User: Which surface of the target does this nanobody cover? The target is a YokE-like PH domain-containing protein from Coriobacteriaceae.

Target sequence: MEEKPIFIAPTAQPGEVRLYGNRIEIDRRGLIGTYTRTVYLWNVAFLGYSGGKGLDIVAPNHTSTGLELKRKDDARALVDRLNELIGR

Starting binder: EVQLVESGGGLVQPGGSLRLSCAASGGTLSGYWVGWFRQAPGKEREFVAAIRPSSGSTAYADSVKGRFTISADNSKNTAYLQMNSLKPEDTAVYYCAKTRGRLFYDWGQGTLVTVSS

Here is the predicted structure of the unmutated complex.
């Protein structure tokens, strides 16, 4: 049974971000090609957002990863959805 | 609404120290995490440290543990970032912010820290 994302949008680099109930999947570029990075929502300590195309995901070990979307409106929507899912 | 004003940036030699301040007005910092992020030219913004003033709980990025200390003075409604043993790679614009839930949202204008001989 295929799981459908709650939210999907293109990233600034070719690829997309896909949000599910328990995780976020981010397409990334590696040395040879593209790959998908998965961040489980229970592993997110904080988010950062300052109103542009980018947001920050802070892991429990307090390292951070930036994520830049292609469109500003998509970044705002993603942040709002993430904050709802993890802001309990 | 709580508003944040940051200060304390400047030029310092490697091995030196600075203390950044993040002063709040319009309400107390209790109920929030207050934190610092930094961004060097051409790099992604990264988390530095955070404190929950109501409990004293702290969090630090691995790259700054043992060198930086975050603290809060509730009577002054201010958070501080004491930065010791500074290195050139600490050069960045430092931003303070407070949370809504787990989201750091209301960012200041930033204060520049330059570590250079």
């Amino acid at each position: 049974m295929e799981e459908k994302p709650i939210f999907i949008a293109p990233t600034a680099q070719p690829g997309e971000v896909r949000l599910y109930g328990n995780r976020i999947e981010i397409d990334r570029r590696g040395l040879i090609g593209t790959y998908t990075r998965t961040v489980y929502l229970w592993n997110v300590a904080f988010l950062g957002y300052s109103g542009g195309k980018g947001l920050d995901i802070v892991a429990p070990n307090h390292t951070s990863t930036g994520l830049e979307l292609k469109r500003k409106d998509d970044a705002r929507a993603l942040v709002d959805r993430l904050n709802e899912l993890i802001g309990r | 609404e709580v508003q944040l004003v940051e200060s304390g940036g400047g030029l310092v030699q490697p091995g030196g120290s600075l203390r950044l301040s993040c002063a709040a007005s319009g309400g107390t910092l209790s109920g929030y995490w207050v934190g610092w992020f930094r961004q060097a030219p051409g790099k992604e913004r990264e988390f530095v440290a955070a404190i929950r003033p109501s409990s004293g709980s702290t969090a630090y990025a691995d790259s700054v543990k043992g060198r930086f200390t975050i603290s809060a003075d509730n009577s002054k409604n201010t958070a501080y970032l004491q930065m010791n043993s500074l290195k050139p790679e600490d050069t960045a614009v430092y931003y303070c912010a407070k949370t809504r839930g787990r989201l750091f949202y209301d960012w200041g204008q930033g204060t520049l820290v330059t570590v250079s001989s």

Reply: The modelled site spans several strands, their neighbouring loops and one side of a helix. All structures and binding effects described here are computed, not measured.

User: How does binding shift, if at all, with R102G in the binder?

Reply: It is predicted to shift downward. The change strips a long, positive side chain from CDR3, the third binding loop. Neither this mutant nor the starting design has a reliable pose, so contacts cannot say why.

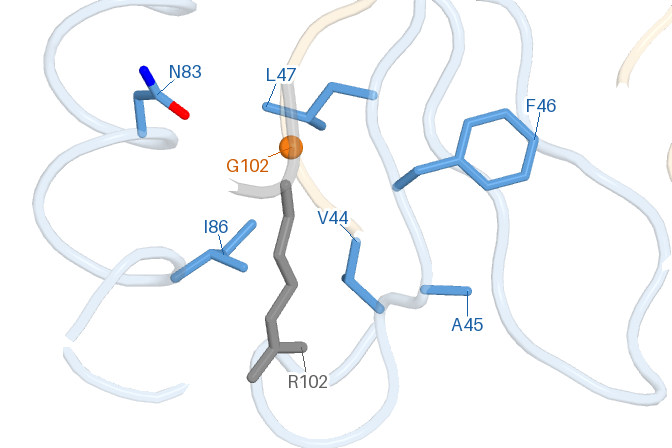
R102G with target V44, F46, L47 and I86, showing the old side chain in gray, the new in orange and target residues in blue. These views use one predicted model apiece and draw its polar contacts as dashes; only those that persist from model to model count as bonds in the text.

User: Does R100Y/L103Y make the binder stickier?

Reply: No, less sticky than the start, as modelled. With two more tyrosines in CDR3, its placement remains uncertain.

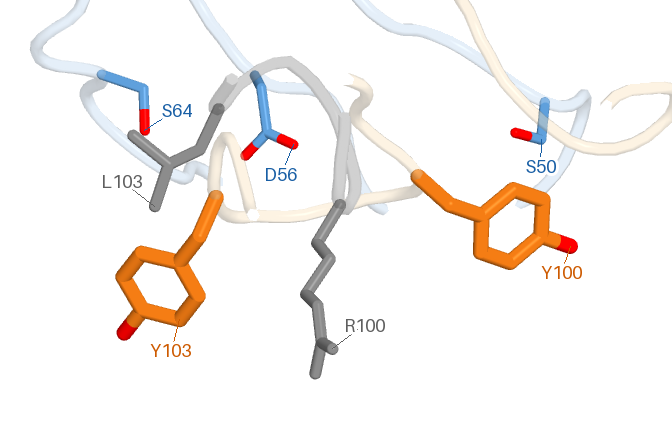
R100Y/L103Y with target S50, D56 and S64, the old binder laid onto the new pose.

User: Is R102F/F104D/Y105F a help, a hindrance or neither?

Reply: A predicted hindrance. CDR3 loses a positive charge and gains a negative one, with no dependable contacts to interpret.

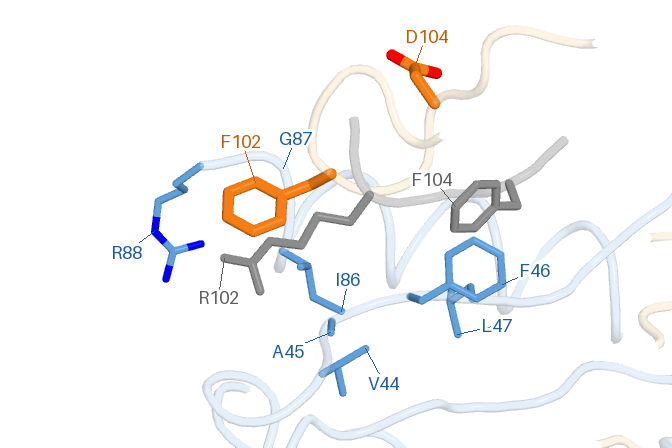
R102F and F104D near target F46, L47, I86 and R88.

User: Is the R102M mutant going to bind worse?

Reply: Yes, it is expected to. Flexible, nonpolar methionine in place of arginine leaves the pose unresolved.

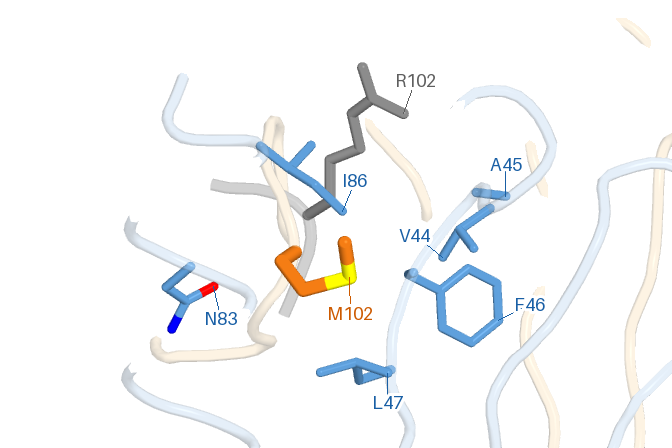
R102M near target V44, F46, L47 and I86.

User: Is L103F/F104Y/Y105Q better, worse or the same as the best design so far?

Reply: Worse than the start, by prediction. Rearranging the aromatic rings along CDR3 yields no clear binding mode.

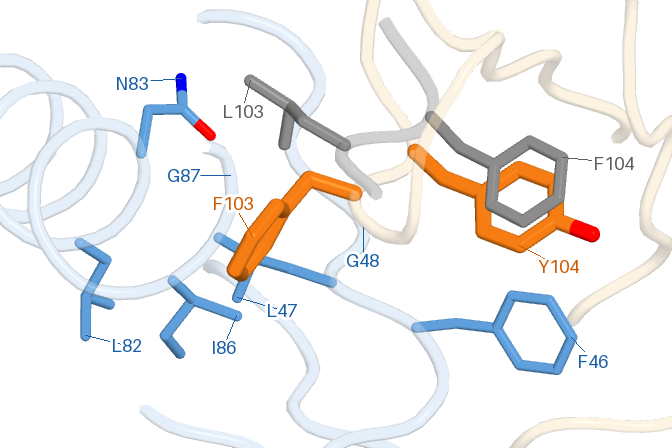
L103F and F104Y near target F46, L47 and N83.

User: After R102V/F104I, does it bind more or less avidly?

Reply: Less avidly, the predictions suggest. Both CDR3 side chains become smaller and branched, and their partners remain unknown.

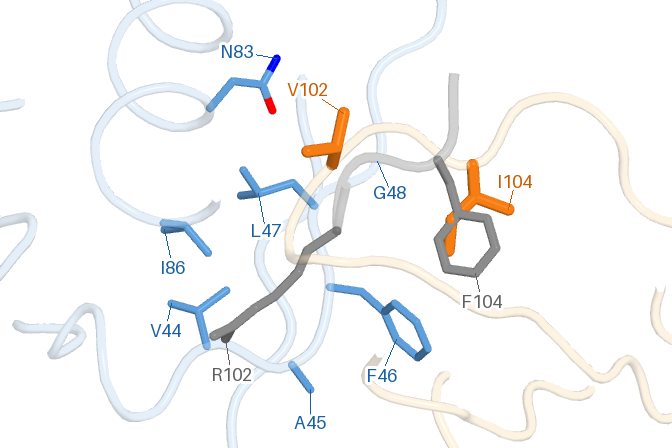
R102V/F104I near target F46, L47 and I86.

User: Which way does A59L/L103R shift binding?

Reply: Downward, as computed. It adds nonpolar bulk to CDR2, the second binding loop, and charge to CDR3, without settling the pose.

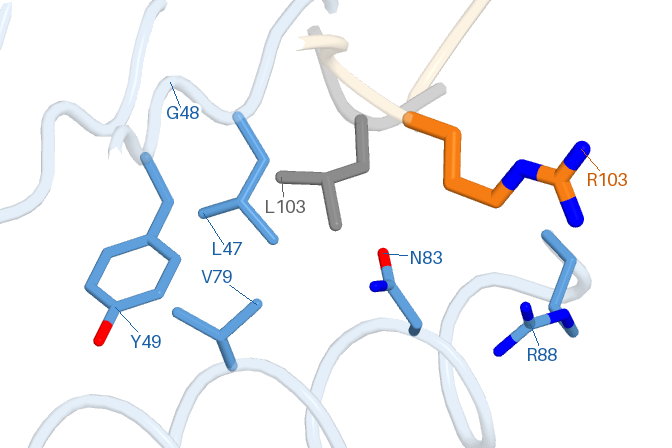
L103R near target L47, Y49, V79 and N83.

User: Does T99K/L103I/Y105S make it stickier?

Reply: No, it is predicted to be less sticky. CDR3 gains a lysine and loses a ring, but no trustworthy contacts explain the decline.

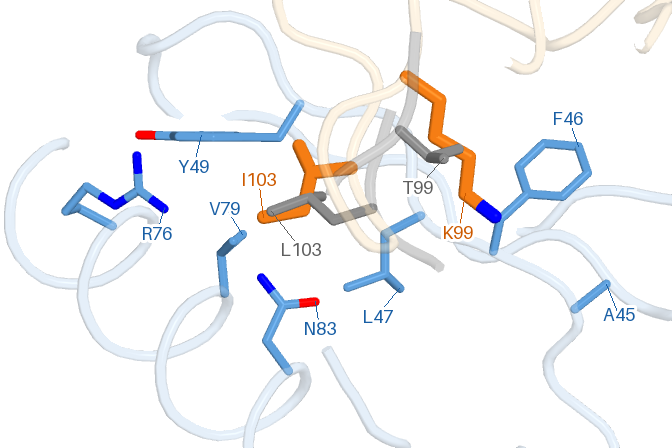
T99K and L103I near target F46, L47, V79 and N83.

User: What is your verdict on R102I/L103Y/Y105S?

Reply: A hindrance, as modelled. This CDR3 cannot be placed reliably either, and the start remains the best design so far.

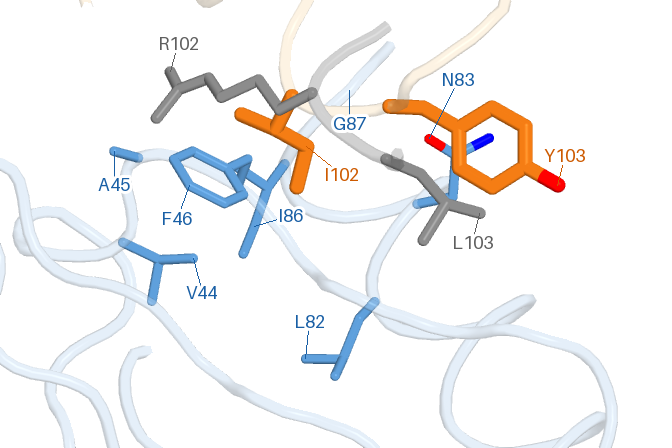
R102I and L103Y near target A45, F46, N83 and I86.

User: Is A59Q going to bind worse?

Reply: No, it is predicted to bind far better, and the change is carried forward. A well-defined pose appears, with binder Q59 in CDR2 resting against target F46 and H62. Glutamine reaches farther than alanine, and plausibly suits this spot because it can lie along a ring while offering histidine a polar amide.

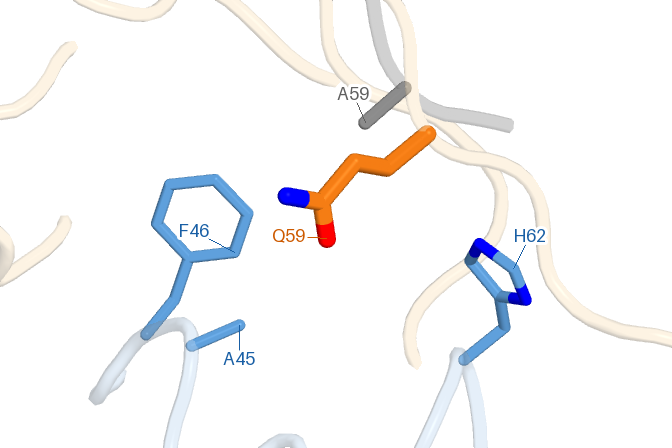
A59Q near target A45, F46 and H62.

User: How does S54R/R102I compare with the best design so far?

Reply: Far worse in the predictions, so it is dropped. Beforehand, binder S54 has no lasting target contact. Binder R102 hydrogen-bonds to the backbone of target V44 and I86, leans on I86, and pairs backbones with target L47. The mutant has no dependable pose, and either change could be responsible.

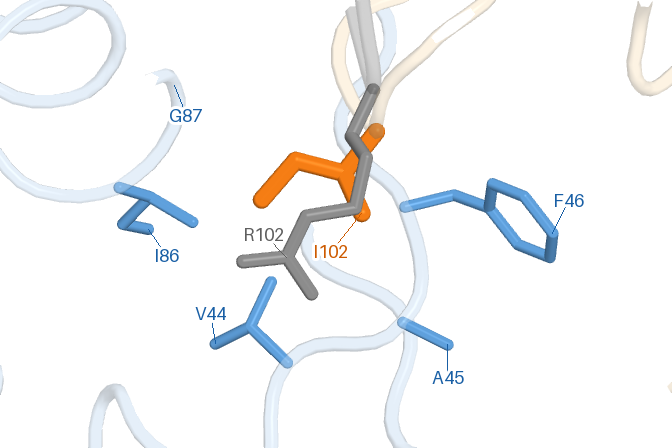
R102I near target V44, A45, F46 and I86.

User: After Y32H/T99S/R102I, is binding more or less avid?

Reply: More avid, as computed, and all three changes join A59Q. Binder position 32 makes no consistent contact before or after, while 99 loses a faint touch on target F46. Binder I102 gives up arginine's bonds to target V44 and I86, keeps the backbone bond with L47, and nestles against A45, F46, L47, I86 and R88.

Isoleucine plausibly suits this largely nonpolar patch. Yet R102I also appears in two losing mutants and is never tried alone, so it cannot take sole credit.

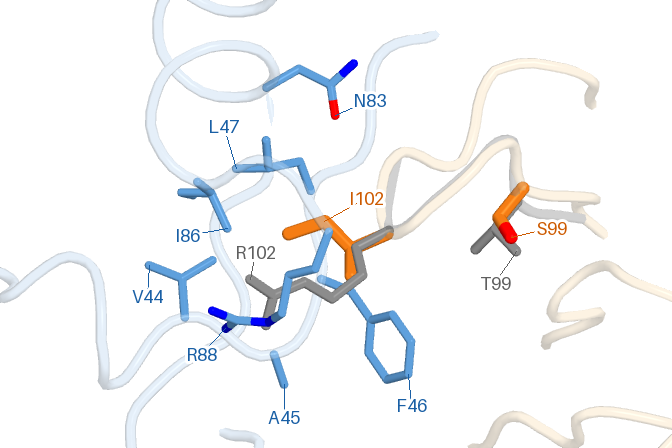
T99S and R102I near target A45, F46, L47, I86 and R88.

User: How does binding shift with Q59A?

Reply: Sharply downward, by prediction, so glutamine stays. Binder Q59 lies against target F46 and H62 and hydrogen-bonds to H62. With alanine the pose becomes uncertain again, suggesting that these contacts anchor the binder even with the altered CDR3.

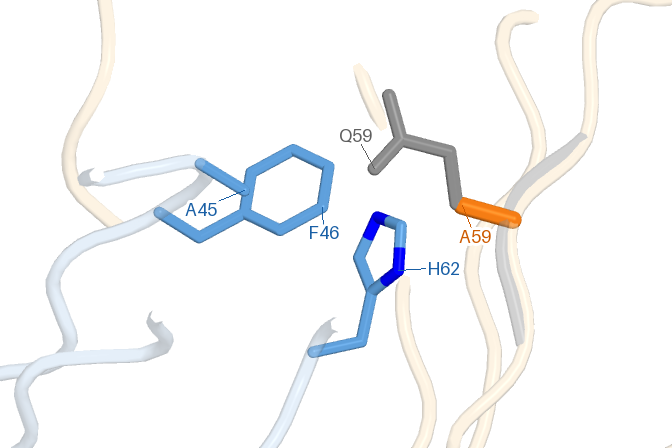
Q59A with target A45, F46 and H62, the mutant laid onto the earlier design's pose.

User: Does R100K/L103T make the binder stickier?

Reply: Yes, stickier as modelled, and both changes are kept. Binder R100 only grazes target N83, and K100 has no regular partner. Binder L103 touches target L47, G48, V79 and N83, whereas the smaller, polar T103 stays against L47 and hydrogen-bonds to N83.

Nearby, binder Y105 gains contact with target V79 and its own hydrogen bond to N83, while binder I102 loses its packing against target L47. Threonine may make room for the tyrosine while satisfying the asparagine's amide, though its effect is not separated from R100K.

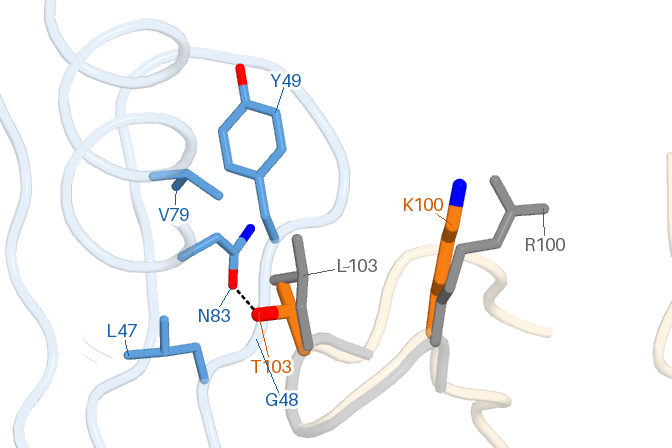
R100K/L103T near target L47, G48, V79 and N83.

User: Is G101F/F104M a help or a hindrance?

Reply: A large predicted hindrance, so neither is kept. Binder F101 presses on target R88, which glycine only brushes. Binder M104 retains phenylalanine's contact with target F46 and the backbone bonds to L47 and Y49.

The losses lie elsewhere: binder F37 parts from target D56, binder E44 loses its salt bridge to target R28, and binder I102 leaves target A45. Replacing flexible glycine or removing the ring at 104 may shift how the whole nanobody sits.

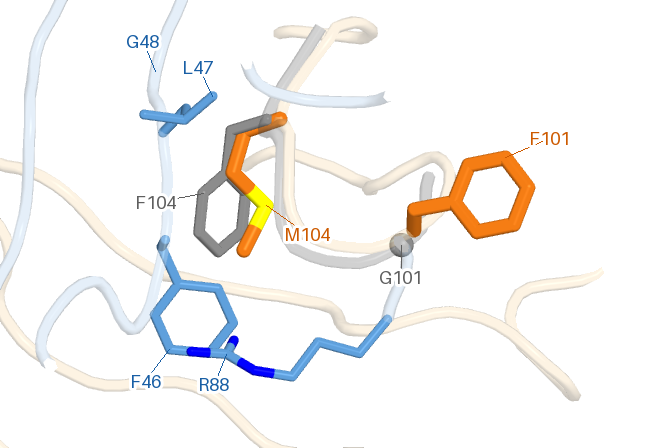
G101F/F104M near target F46, L47, G48 and R88.

User: Is F104Y going to bind worse?

Reply: Yes, far worse by prediction. Binder F104 sits against target F46, with backbone bonds to L47 and Y49, but the tyrosine mutant cannot be placed with confidence. The only addition is a hydroxyl, which perhaps lacks room or a polar partner there.

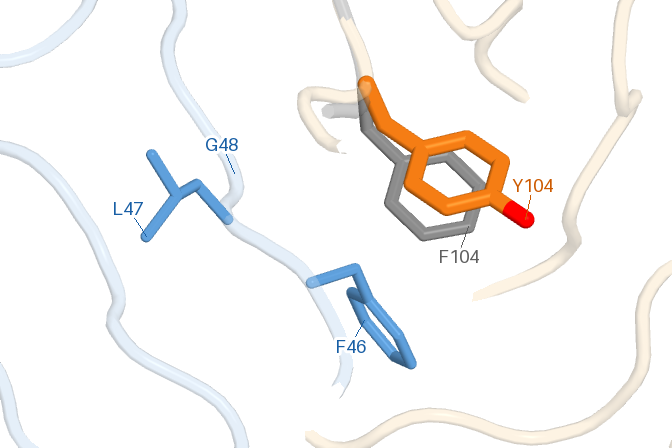
F104Y near target F46, L47 and G48.

User: Which design is best overall?

Reply: The one carrying Y32H/A59Q/T99S/R100K/R102I/L103T. It is predicted to bind far better than the start, with a confidently modelled interface.

Final binder: EVQLVESGGGLVQPGGSLRLSCAASGGTLSGHWVGWFRQAPGKEREFVAAIRPSSGSTQYADSVKGRFTISADNSKNTAYLQMNSLKPEDTAVYYCAKSKGITFYDWGQGTLVTVSS

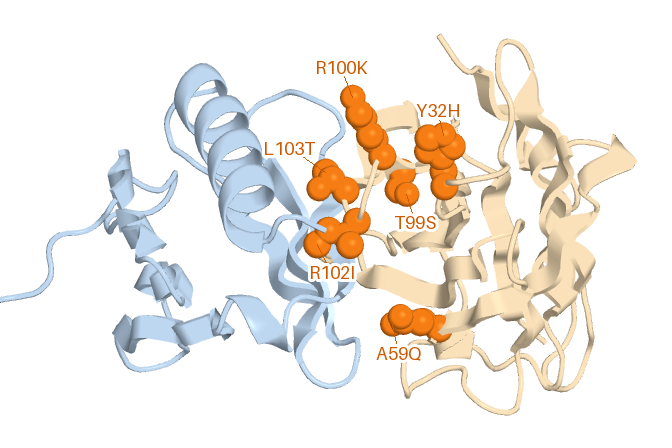
The whole final complex, with the target pale blue, the binder pale orange and side chains that differ from the start as orange spheres.

User: What does this target want from a binder?

Reply: The predictions favor surrounding target F46, here with binder W33, F47, A50, Q59, I102 and F104. The clearest preferences, each isolated by a single change, are glutamine over alanine at binder position 59, within reach of target H62, and phenylalanine over tyrosine at 104.

They also favor a CDR3 whose backbone hydrogen-bonds to that of target L47, Y49 and R88. Nonpolar isoleucine at binder 102 and small, polar threonine at 103 fit this arrangement, with T103 and Y105 both bonding to target N83, although that support comes from combined changes.

The nanobody's framework completes the modelled interface. Its E44 and R45 form salt bridges with target R28 and D56 respectively, its aromatic F37 and F47 cover target V58, and its W107 lies along target G48, Y49 and S50.

The predictions argue against shortening Q59 to alanine, adding a hydroxyl to F104, or introducing S54R/R102I or G101F/F104M. That last pair shows how a mutant can keep its local contacts and still lose distant ones.